The site on the ATP-dependent Clp protease adapter protein ClpS from Oscillatoriales poses a problem of mixed chemistry. Its largely helical surface places amides and carboxylates beside methionines and valines, so a binder must cover nonpolar patches without stranding polar groups. All structures and binding changes described here are a computational model's predictions, not observations.

Target sequence: MSVETIEKRSTVRKIAPRYRVLLHNDDFNSMEYVVQTLMHTVPSLTQPQAVNIMMEAHTNGLAVVIICAQEHAEFYSETLNNHGLISTIEPDE

Starting antibody Fv: VH: EVQLVESGGGLVQPGGSLRLSCAASGFNFSMYSMNWVRQAPGKGLEWVSYINSVTYETYYADSVKGRFTISRDNAKNSLYLQMNSLRAEDTAVYYCARDHILHPKLPSEDNDGYWGQGTLVTVSS VL: DIVMTQSPLSLPVTPGEPASISCRSSQSLLDGNGYNYLDWYLQKPGQSPQLLIYLASYRLSGVPDRFSGSGSGTDFTLKISRVEAEDVGVYYCMQNYDLFTFGQGTRLEIK

In silico complex, binder last:
């Protein structure tokens, strides 16, 4: 807790480091299962977004699911892996 | 062919209630997230409400939150909007709209968004 | 909420001339895969809105190639290379990055 944080807190919010949640291609699960799992895991995703993410992973081998704070990214990635998808995280740069 | 047919519009007094229905046919209704969008006479489009096809989570524009309830019955291929505590500013044509799920590398014919023809709600003394 | 701002709100055009409609969002619509979640709709007089352009730049099947969308992040443009009489109506941009928000609409009229 610094004095300068006190002065700036009155007008500016701090920005947490951001992480990419990645989905890797999956030849074992159906496209429907992937879309449904994405939407259940990441509630902010709409159906068009989940379909686009699934298609991107399918066609290019890798897709960004969401960019968020590290704690959320770790949770989302772990949850995707627990449901049989292949997911990793990396810093958003 | 895809069809969305809205019904249940009409004249109602301020503070009254109406229930809109949207009958869907020609596609697998349960697989699509659905919206209500409204347009006041002579004005622009305003998104009203959304229901997720997977989680069934519901979302509302601030202007209707607490007064309107979106719901769906997949067995009946139907979407609903319960409108309570109606106000003059709720006067509009209400459209039922299916999300599109378009992607450049998918055939577009099966993924199009569709809008019904709308049903008019008039809130007036 | 993401705010969508269109300009101009009224656009009189001589037939055969180009038209350009601007749409700005209060925050970026660009996802981590390079897609911008911005759609363009046309509402012809007396009709329901119809989709023209999705993901900022992709024409829906059956939309004439005189329509083109461009832009990224917060600034987007719909262009009509040669306006025809059938193009009359109100054009809306809509973000679908975080729920849905329409711009105010641009009324295109033949002068």
């Amino acid at each position: 807790m610094s004095v300068e944080t006190i002065e700036k807190r009155s007008t500016v919010r701090k920005i947490a480091p951001r992480y990419r949640v990645l989905l890797h291609n999956d030849d074992f699960n159906s496209m429907e299962y992937v879309v449904q799992t994405l939407m259940h895991t990441v509630p902010s995703l709409t159906q068009p977004q989940a379909v686009n993410i699934m298609m991107e992973a399918h066609t290019n081998g890798l897709a960004v699911v969401i960019i968020c704070a590290q704690e959320h990214a770790e949770f989302y990635s772990e949850t995707l892996n627990n449901h049989g998808l292949i997911s990793t995280i990396e810093p958003d740069e | 062919e895809v069809q969305l047919v809205e019904s249940g519009g009409g004249l109602v007094q301020p503070g009254g209630s109406l229930r809109l229905s949207c009958a869907a046919s020609g596609f697998n209704f349960s697989m699509y997230s659905m919206n209500w969008v409204r347009q006041a006479p002579g004005k622009g489009l305003e998104w009203v409400s959304y229901i997720n096809s997977v989680t069934y989570e519901t979302y509302y524009a601030d202007s209707v939150k607490g007064r309107f309830t979106i719901s769906r019955d997949n067995a009946k291929n139907s979407l609903y909007l319960q409108m309570n505590s109606l106000r003059a500013e709720d006067t509009a044509v209400y459209y039922c709209a299916r999300d599109h799920i378009l992607h450049p590398k998918l055939p577009s014919e099966d993924n199009d968004g569709y809008w019904g023809q709308g049903t008019l709600v008039t809130v007036s003394s | 909420d993401i705010v969508m701002t269109q300009s101009p709100l009224s656009l009189p055009v001589t037939p055969g001339e180009p038209a350009s409609i601007s749409c700005r969002s209060s925050q970026s619509l660009l996802d981590g895969n390079g897609y911008n979640y911005l759609d363009w709709y046309l509402q012809k007089p007396g009709q329901s809105p119809q989709l023209l352009i999705y993901l900022a730049s992709y024409r829906l099947s059956g939309v004439p190639d005189r329509f083109s969308g461009s832009g990224s992040g917060t600034d987007f443009t719909l262009k009509i290379s040669r306006v025809e009489a059938e193009d009359v109506g109100v054009y809306y941009c809509m973000q679908n990055y975080d729920l849905f928000t329409f711009g105010q609409g641009t009324r295109l009229e033949i002068k």

Binder residues are labelled HC (heavy chain) or LC (light chain) and numbered sequentially along each chain. The starting design is the first lead, and each mutant is built on and compared with the current lead.

## HC Val54Phe and LC Asp31Gly

HC Val54, in CDR-H2, rests against ClpS Gln36, Met39 and His40, while LC Asp31, in CDR-L1, has no stable target contact. By the model, this mutant is far less likely to bind. It yields no reliable pose. A phenyl ring may be too large for the valine's place, although the glycine could also loosen CDR-L1.

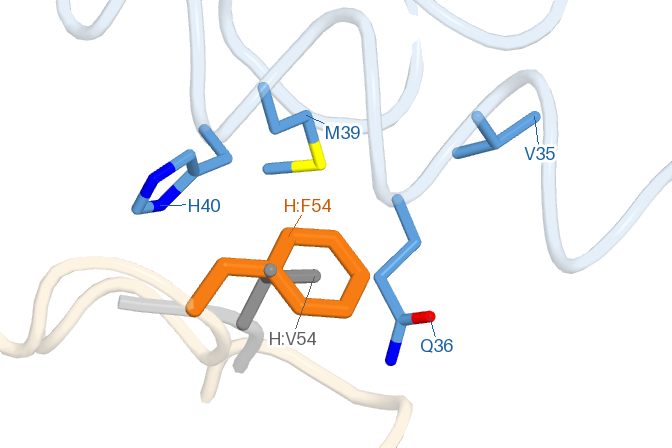
HC Val54Phe near ClpS Gln36, Met39 and His40, with the old side chain gray, the new one orange and target residues blue. These views use one predicted model apiece and draw its polar contacts as dashes; some don't hold up in repeat predictions, and the text doesn't count them.

## HC Asn52His and Val54Phe

HC Val54Phe is now paired with replacement of HC Asn52, which grazes ClpS Met39 and Leu45. Predicted binding again becomes far less likely, and the placement is uncertain. The shared phenylalanine suggests crowding against the target helix, but neither mutant isolates it.

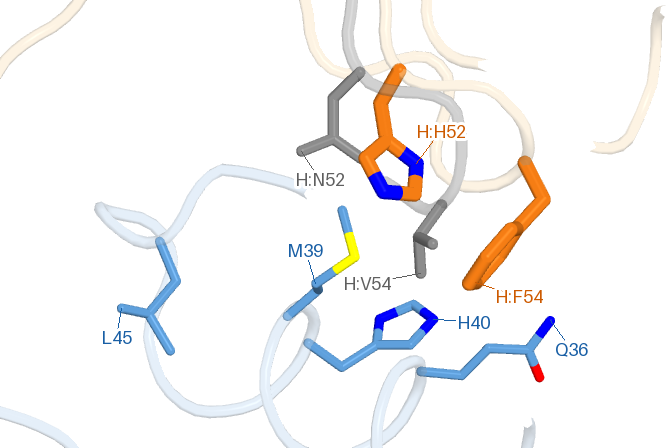
HC Val54Phe and Asn52His, overlaid on the earlier pose, with ClpS Gln36, Met39, His40 and Leu45.

## HC Tyr50Trp and LC Asn33Ala

HC Tyr50 lightly touches ClpS Thr46 and Gln47. LC Asn33 lies against ClpS Glu56, Ala63 and Val64 and hydrogen-bonds to the Val64 backbone. The model rates the mutant much less likely to bind and cannot dock it with confidence. Alanine cannot make that side-chain hydrogen bond, and tryptophan adds bulk; either could be responsible.

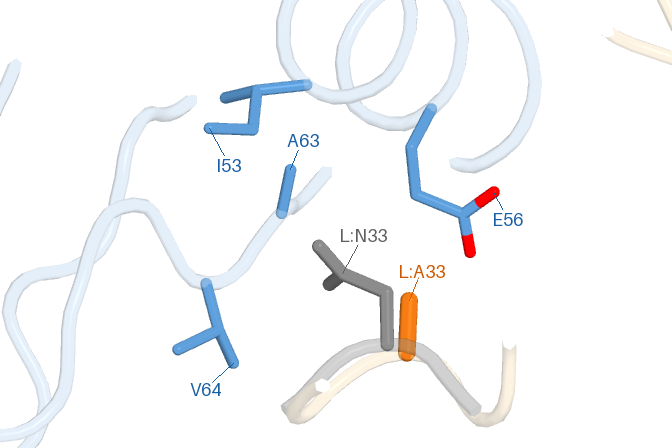
LC Asn33Ala, overlaid on the earlier pose, with ClpS Glu56, Ala63 and Val64.

## LC Asn33Ser and Tyr35Trp

Both CDR-L1 residues make hydrogen bonds, LC Asn33 to the ClpS Val64 backbone and LC Tyr35 to ClpS Glu56. Binding is less likely, by the model, and no dependable pose emerges. Serine is shorter than asparagine and tryptophan lacks the hydroxyl, so both bonds may be compromised.

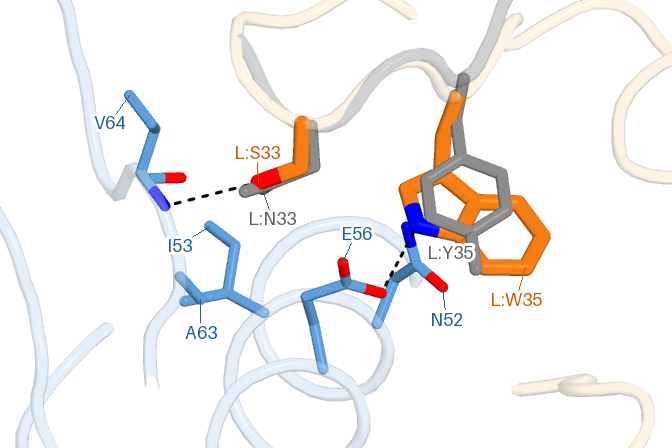
LC Asn33Ser and Tyr35Trp with ClpS Asn52, Glu56, Ala63 and Val64.

## HC Thr58Ile and LC Asn96Ser

HC Thr58 has no lasting target contact, and LC Asn96, in CDR-L3, brushes ClpS Gln49. The mutant is about as likely to bind as the current lead, by the model, and is not kept. The new residues remain similarly peripheral, which probably explains the tolerance, though LC Tyr37 gains packing on ClpS Asn52.

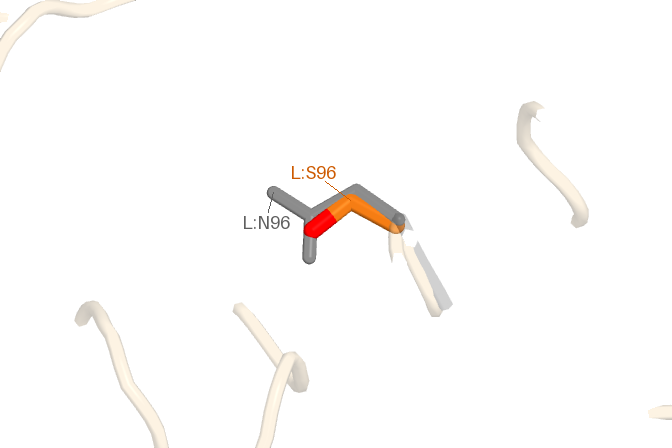
LC Asn96Ser, with no target residue close enough to be drawn.

## HC Ile101Arg and LC Asn96Asp

HC Ile101, in CDR-H3, packs against ClpS Gln47 and Val51, while LC Asn96 skims ClpS Gln49. The modelled chance of binding falls sharply, leaving no trustworthy pose. Both substitutions put charge beside uncharged target residues, plausibly at a cost in desolvation.

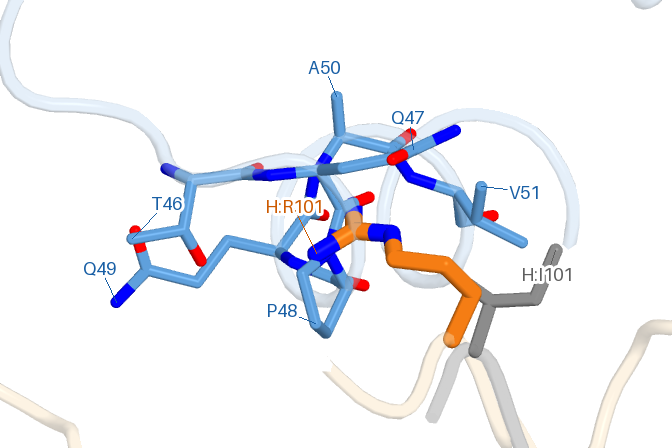
HC Ile101Arg, overlaid on the earlier pose, with ClpS Gln47, Pro48 and Val51.

## LC Tyr97Lys

LC Tyr97 hydrogen-bonds to ClpS Gln49 through its own backbone. The model finds the likelihood of binding essentially unchanged, and the current lead stays. Lysine preserves the bond, presumably because a main-chain contact depends little on the side chain.

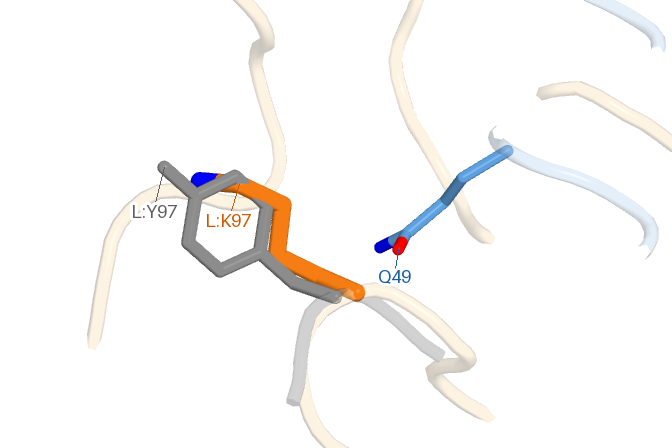
LC Tyr97Lys beside ClpS Gln49.

## HC Asn52Phe and LC Tyr37Leu

HC Asn52 sits at the fringe of ClpS Met39 and Leu45. LC Tyr37 packs against ClpS Gln49 and hydrogen-bonds to ClpS Asn52. This pair is less likely to bind, by the model, and its pose is unresolved. Leucine lacks tyrosine's reach and hydroxyl, while phenylalanine may crowd CDR-H2.

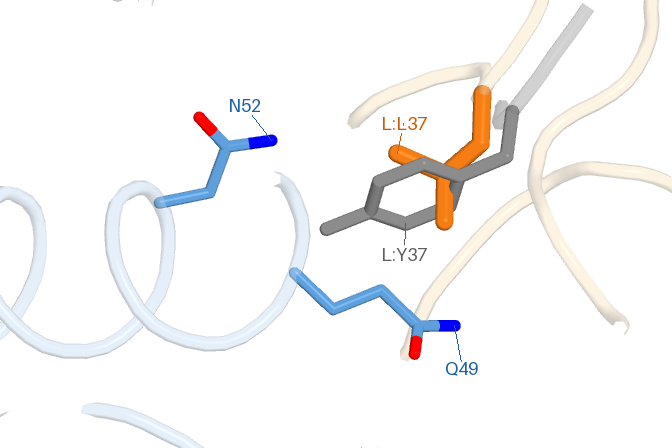
LC Tyr37Leu with ClpS Gln49 and Asn52.

## LC Tyr35Arg and Asn96Gly

LC Tyr35 hydrogen-bonds to ClpS Glu56, and LC Asn96 makes only glancing contact with ClpS Gln49. By the model, the mutant is more likely to bind, and it becomes the current lead.

LC Arg35 forms a salt bridge with Glu56, while LC Gly96 grazes ClpS Thr46 and Gln49. HC Tyr50 now packs on Thr46 and hydrogen-bonds to the ClpS Gln47 backbone. LC Tyr37 trades its hydrogen bond to ClpS Asn52 for packing. Charge pairing and a closer fit allowed by glycine may both contribute.

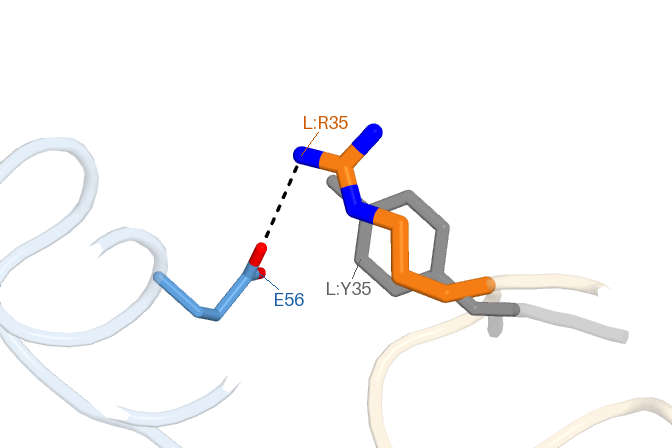
LC Tyr35Arg beside ClpS Glu56.

## HC Tyr59Phe and Ile101Phe

HC Tyr59 brushes ClpS Pro43, and HC Ile101 covers ClpS Gln47 and Val51. The predicted likelihood of binding holds about level, so neither substitution is retained.

HC Phe59 still brushes Pro43, while HC Phe101 packs on ClpS Val35 and Val51. LC Arg35 gains packing and LC Tyr37 a hydrogen bond at ClpS Asn52, but LC Leu55 loses its contact there and HC Met31 loses its backbone bond to Gln47. Gains and losses appear to cancel.

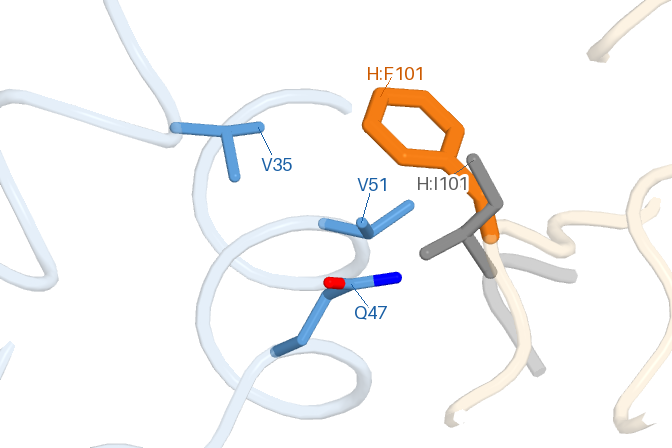
HC Ile101Phe with ClpS Val35, Gln47 and Val51.

## HC Lys105Ile and LC Phe100Ser

HC Lys105 lies against ClpS Thr59, and LC Phe100 against ClpS Thr46. The model judges this mutant less likely to bind.

HC Ile105 keeps the Thr59 contact and adds ClpS Met55, but LC Ser100 has no stable target contact. HC Tyr50 loses its hold on ClpS Thr46 and Gln47, and HC His100 leaves ClpS Pro48. The phenyl ring may have supported this cluster, although its removal is not tested alone.

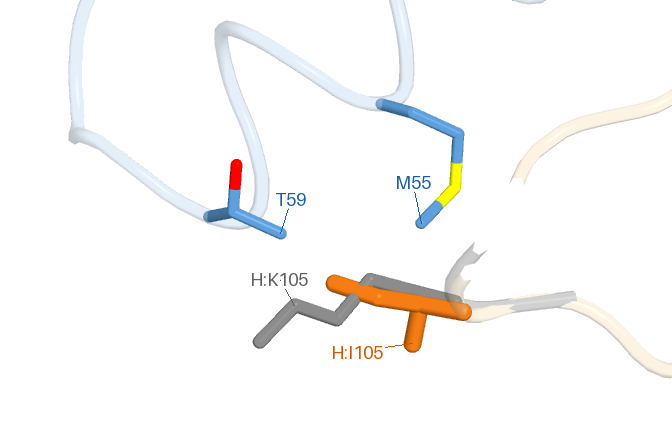
HC Lys105Ile with ClpS Met55 and Thr59.

## LC Gly96Thr

LC Gly96 lies at the edge of ClpS Thr46 and Gln49. This single substitution makes binding far less likely, by the model, and leaves no credible pose. Since asparagine and serine are accommodated in the earlier background, threonine's β-branch may be the obstacle, straining the loop or crowding its neighbours.

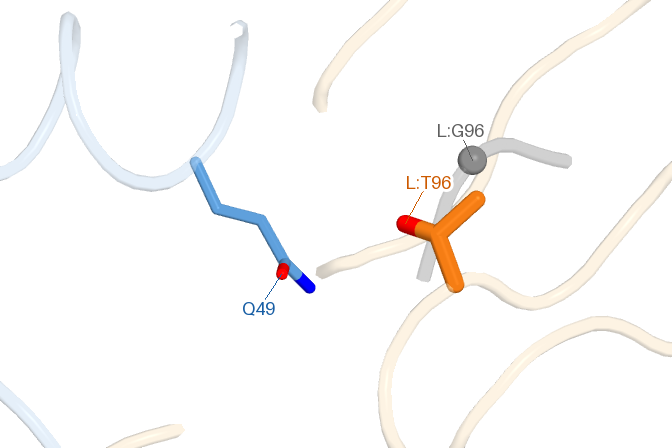
LC Gly96Thr near ClpS Gln49.

## HC Asn28Asp and Met31Ser

In CDR-H1, HC Asn28 has no persistent target contact, while HC Met31 packs on ClpS Glu32 and bonds to ClpS Gln47 through its own backbone. The model makes this mutant more likely to bind, and it becomes the current lead.

HC Ser31 keeps the backbone bond and drops the Glu32 packing, and HC Asp28 makes no steady contact. A small polar residue may suit the nearby carboxylate better, but the contacts do not explain the gain.

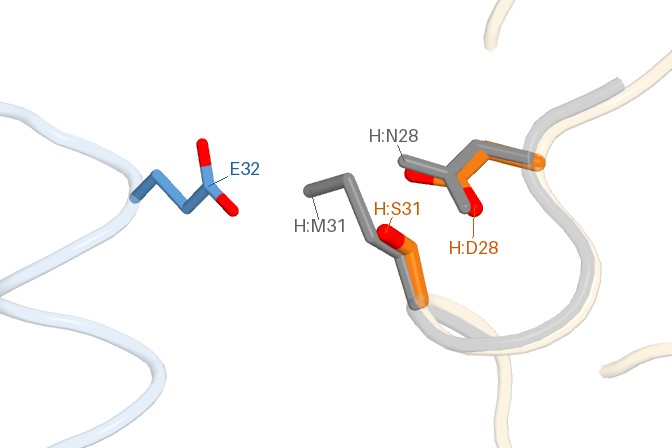
HC Met31Ser and Asn28Asp with ClpS Glu32.

## HC Asp99Tyr

HC Asp99, at the base of CDR-H3, packs against ClpS Pro48. With tyrosine here, the design is far more likely to bind, by the model, and takes over as the current lead.

HC Tyr99 itself has no stable target contact. Instead, HC Ile101 gains packing on Pro48, and the HC Leu102 backbone hydrogen-bonds to ClpS Asn52. The benefit seems indirect, perhaps from reshaping the loop or removing a charge beside the nonpolar proline.

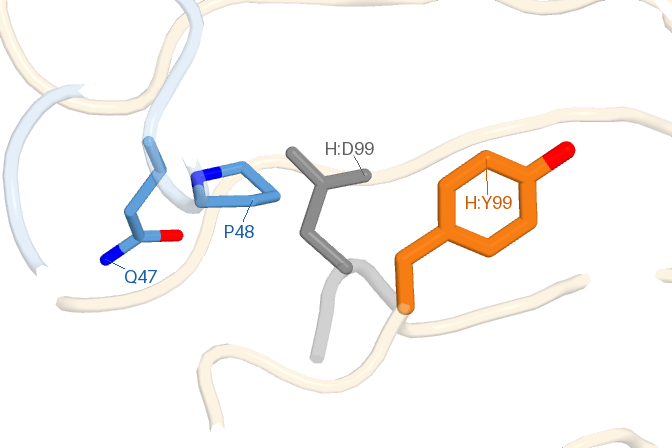
HC Asp99Tyr with ClpS Gln47 and Pro48.

## LC Asn33Tyr and Arg35His

LC Asn33 packs on ClpS Glu56, Ala63 and Val64 and bonds to the Val64 backbone, while LC Arg35 pairs with Glu56. Binding becomes much less likely in the model, which finds no convincing pose. Tyrosine may not fit against the target strand, and the shorter, mostly neutral histidine is a poor salt-bridge partner.

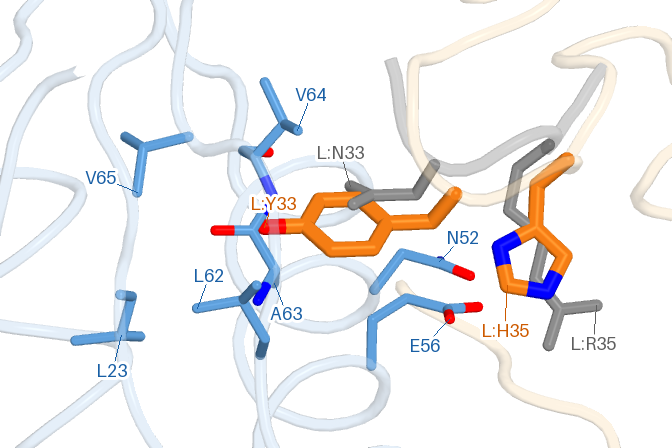
LC Asn33Tyr and Arg35His, overlaid on the earlier pose, with ClpS Glu56, Ala63 and Val64.

## What the predictions favor

The best design carries HC Asn28Asp, Met31Ser and Asp99Tyr with LC Tyr35Arg and Asn96Gly. By the model, it is far more likely to bind than the starting design, and its interface is predicted with confidence.

Final sequences: VH: EVQLVESGGGLVQPGGSLRLSCAASGFDFSSYSMNWVRQAPGKGLEWVSYINSVTYETYYADSVKGRFTISRDNAKNSLYLQMNSLRAEDTAVYYCARYHILHPKLPSEDNDGYWGQGTLVTVSS VL: DIVMTQSPLSLPVTPGEPASISCRSSQSLLDGNGRNYLDWYLQKPGQSPQLLIYLASYRLSGVPDRFSGSGSGTDFTLKISRVEAEDVGVYYCMQGYDLFTFGQGTRLEIK

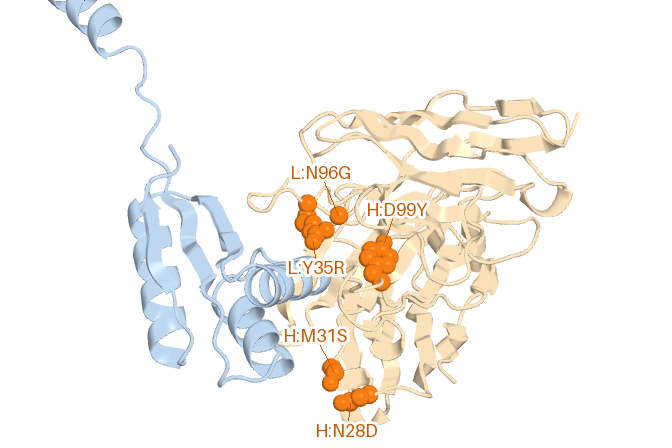
The whole final complex, with ClpS pale blue, the binder pale orange and side chains that differ from the start as orange spheres.

The predictions favor hydrogen bonds around ClpS Gln47, supplied by the HC Ser31 and Ser33 backbones and by HC Tyr50, with aromatic packing on ClpS Thr46 from HC Tyr50 and LC Phe100. They favor a compact nonpolar residue at HC 54 against ClpS Met39 and His40, and a hydrophobic one at HC 101 over ClpS Val51. Tyrosine is preferred to aspartate at HC 99, in a loop that also covers ClpS Asn52 and Met55.

On the light chain, the favored set is Asn33 against the ClpS Val64 backbone, Arg35 opposite ClpS Glu56, Tyr37 over ClpS Gln49 and Asn52, and glycine at position 96. The clearest substitution to avoid is threonine at LC 96. Paired substitutions also argue, less decisively, against rings at HC 52 and 54, charge at HC 101, replacing LC Asn33, and removing the aromatic rings at LC 37 and 100.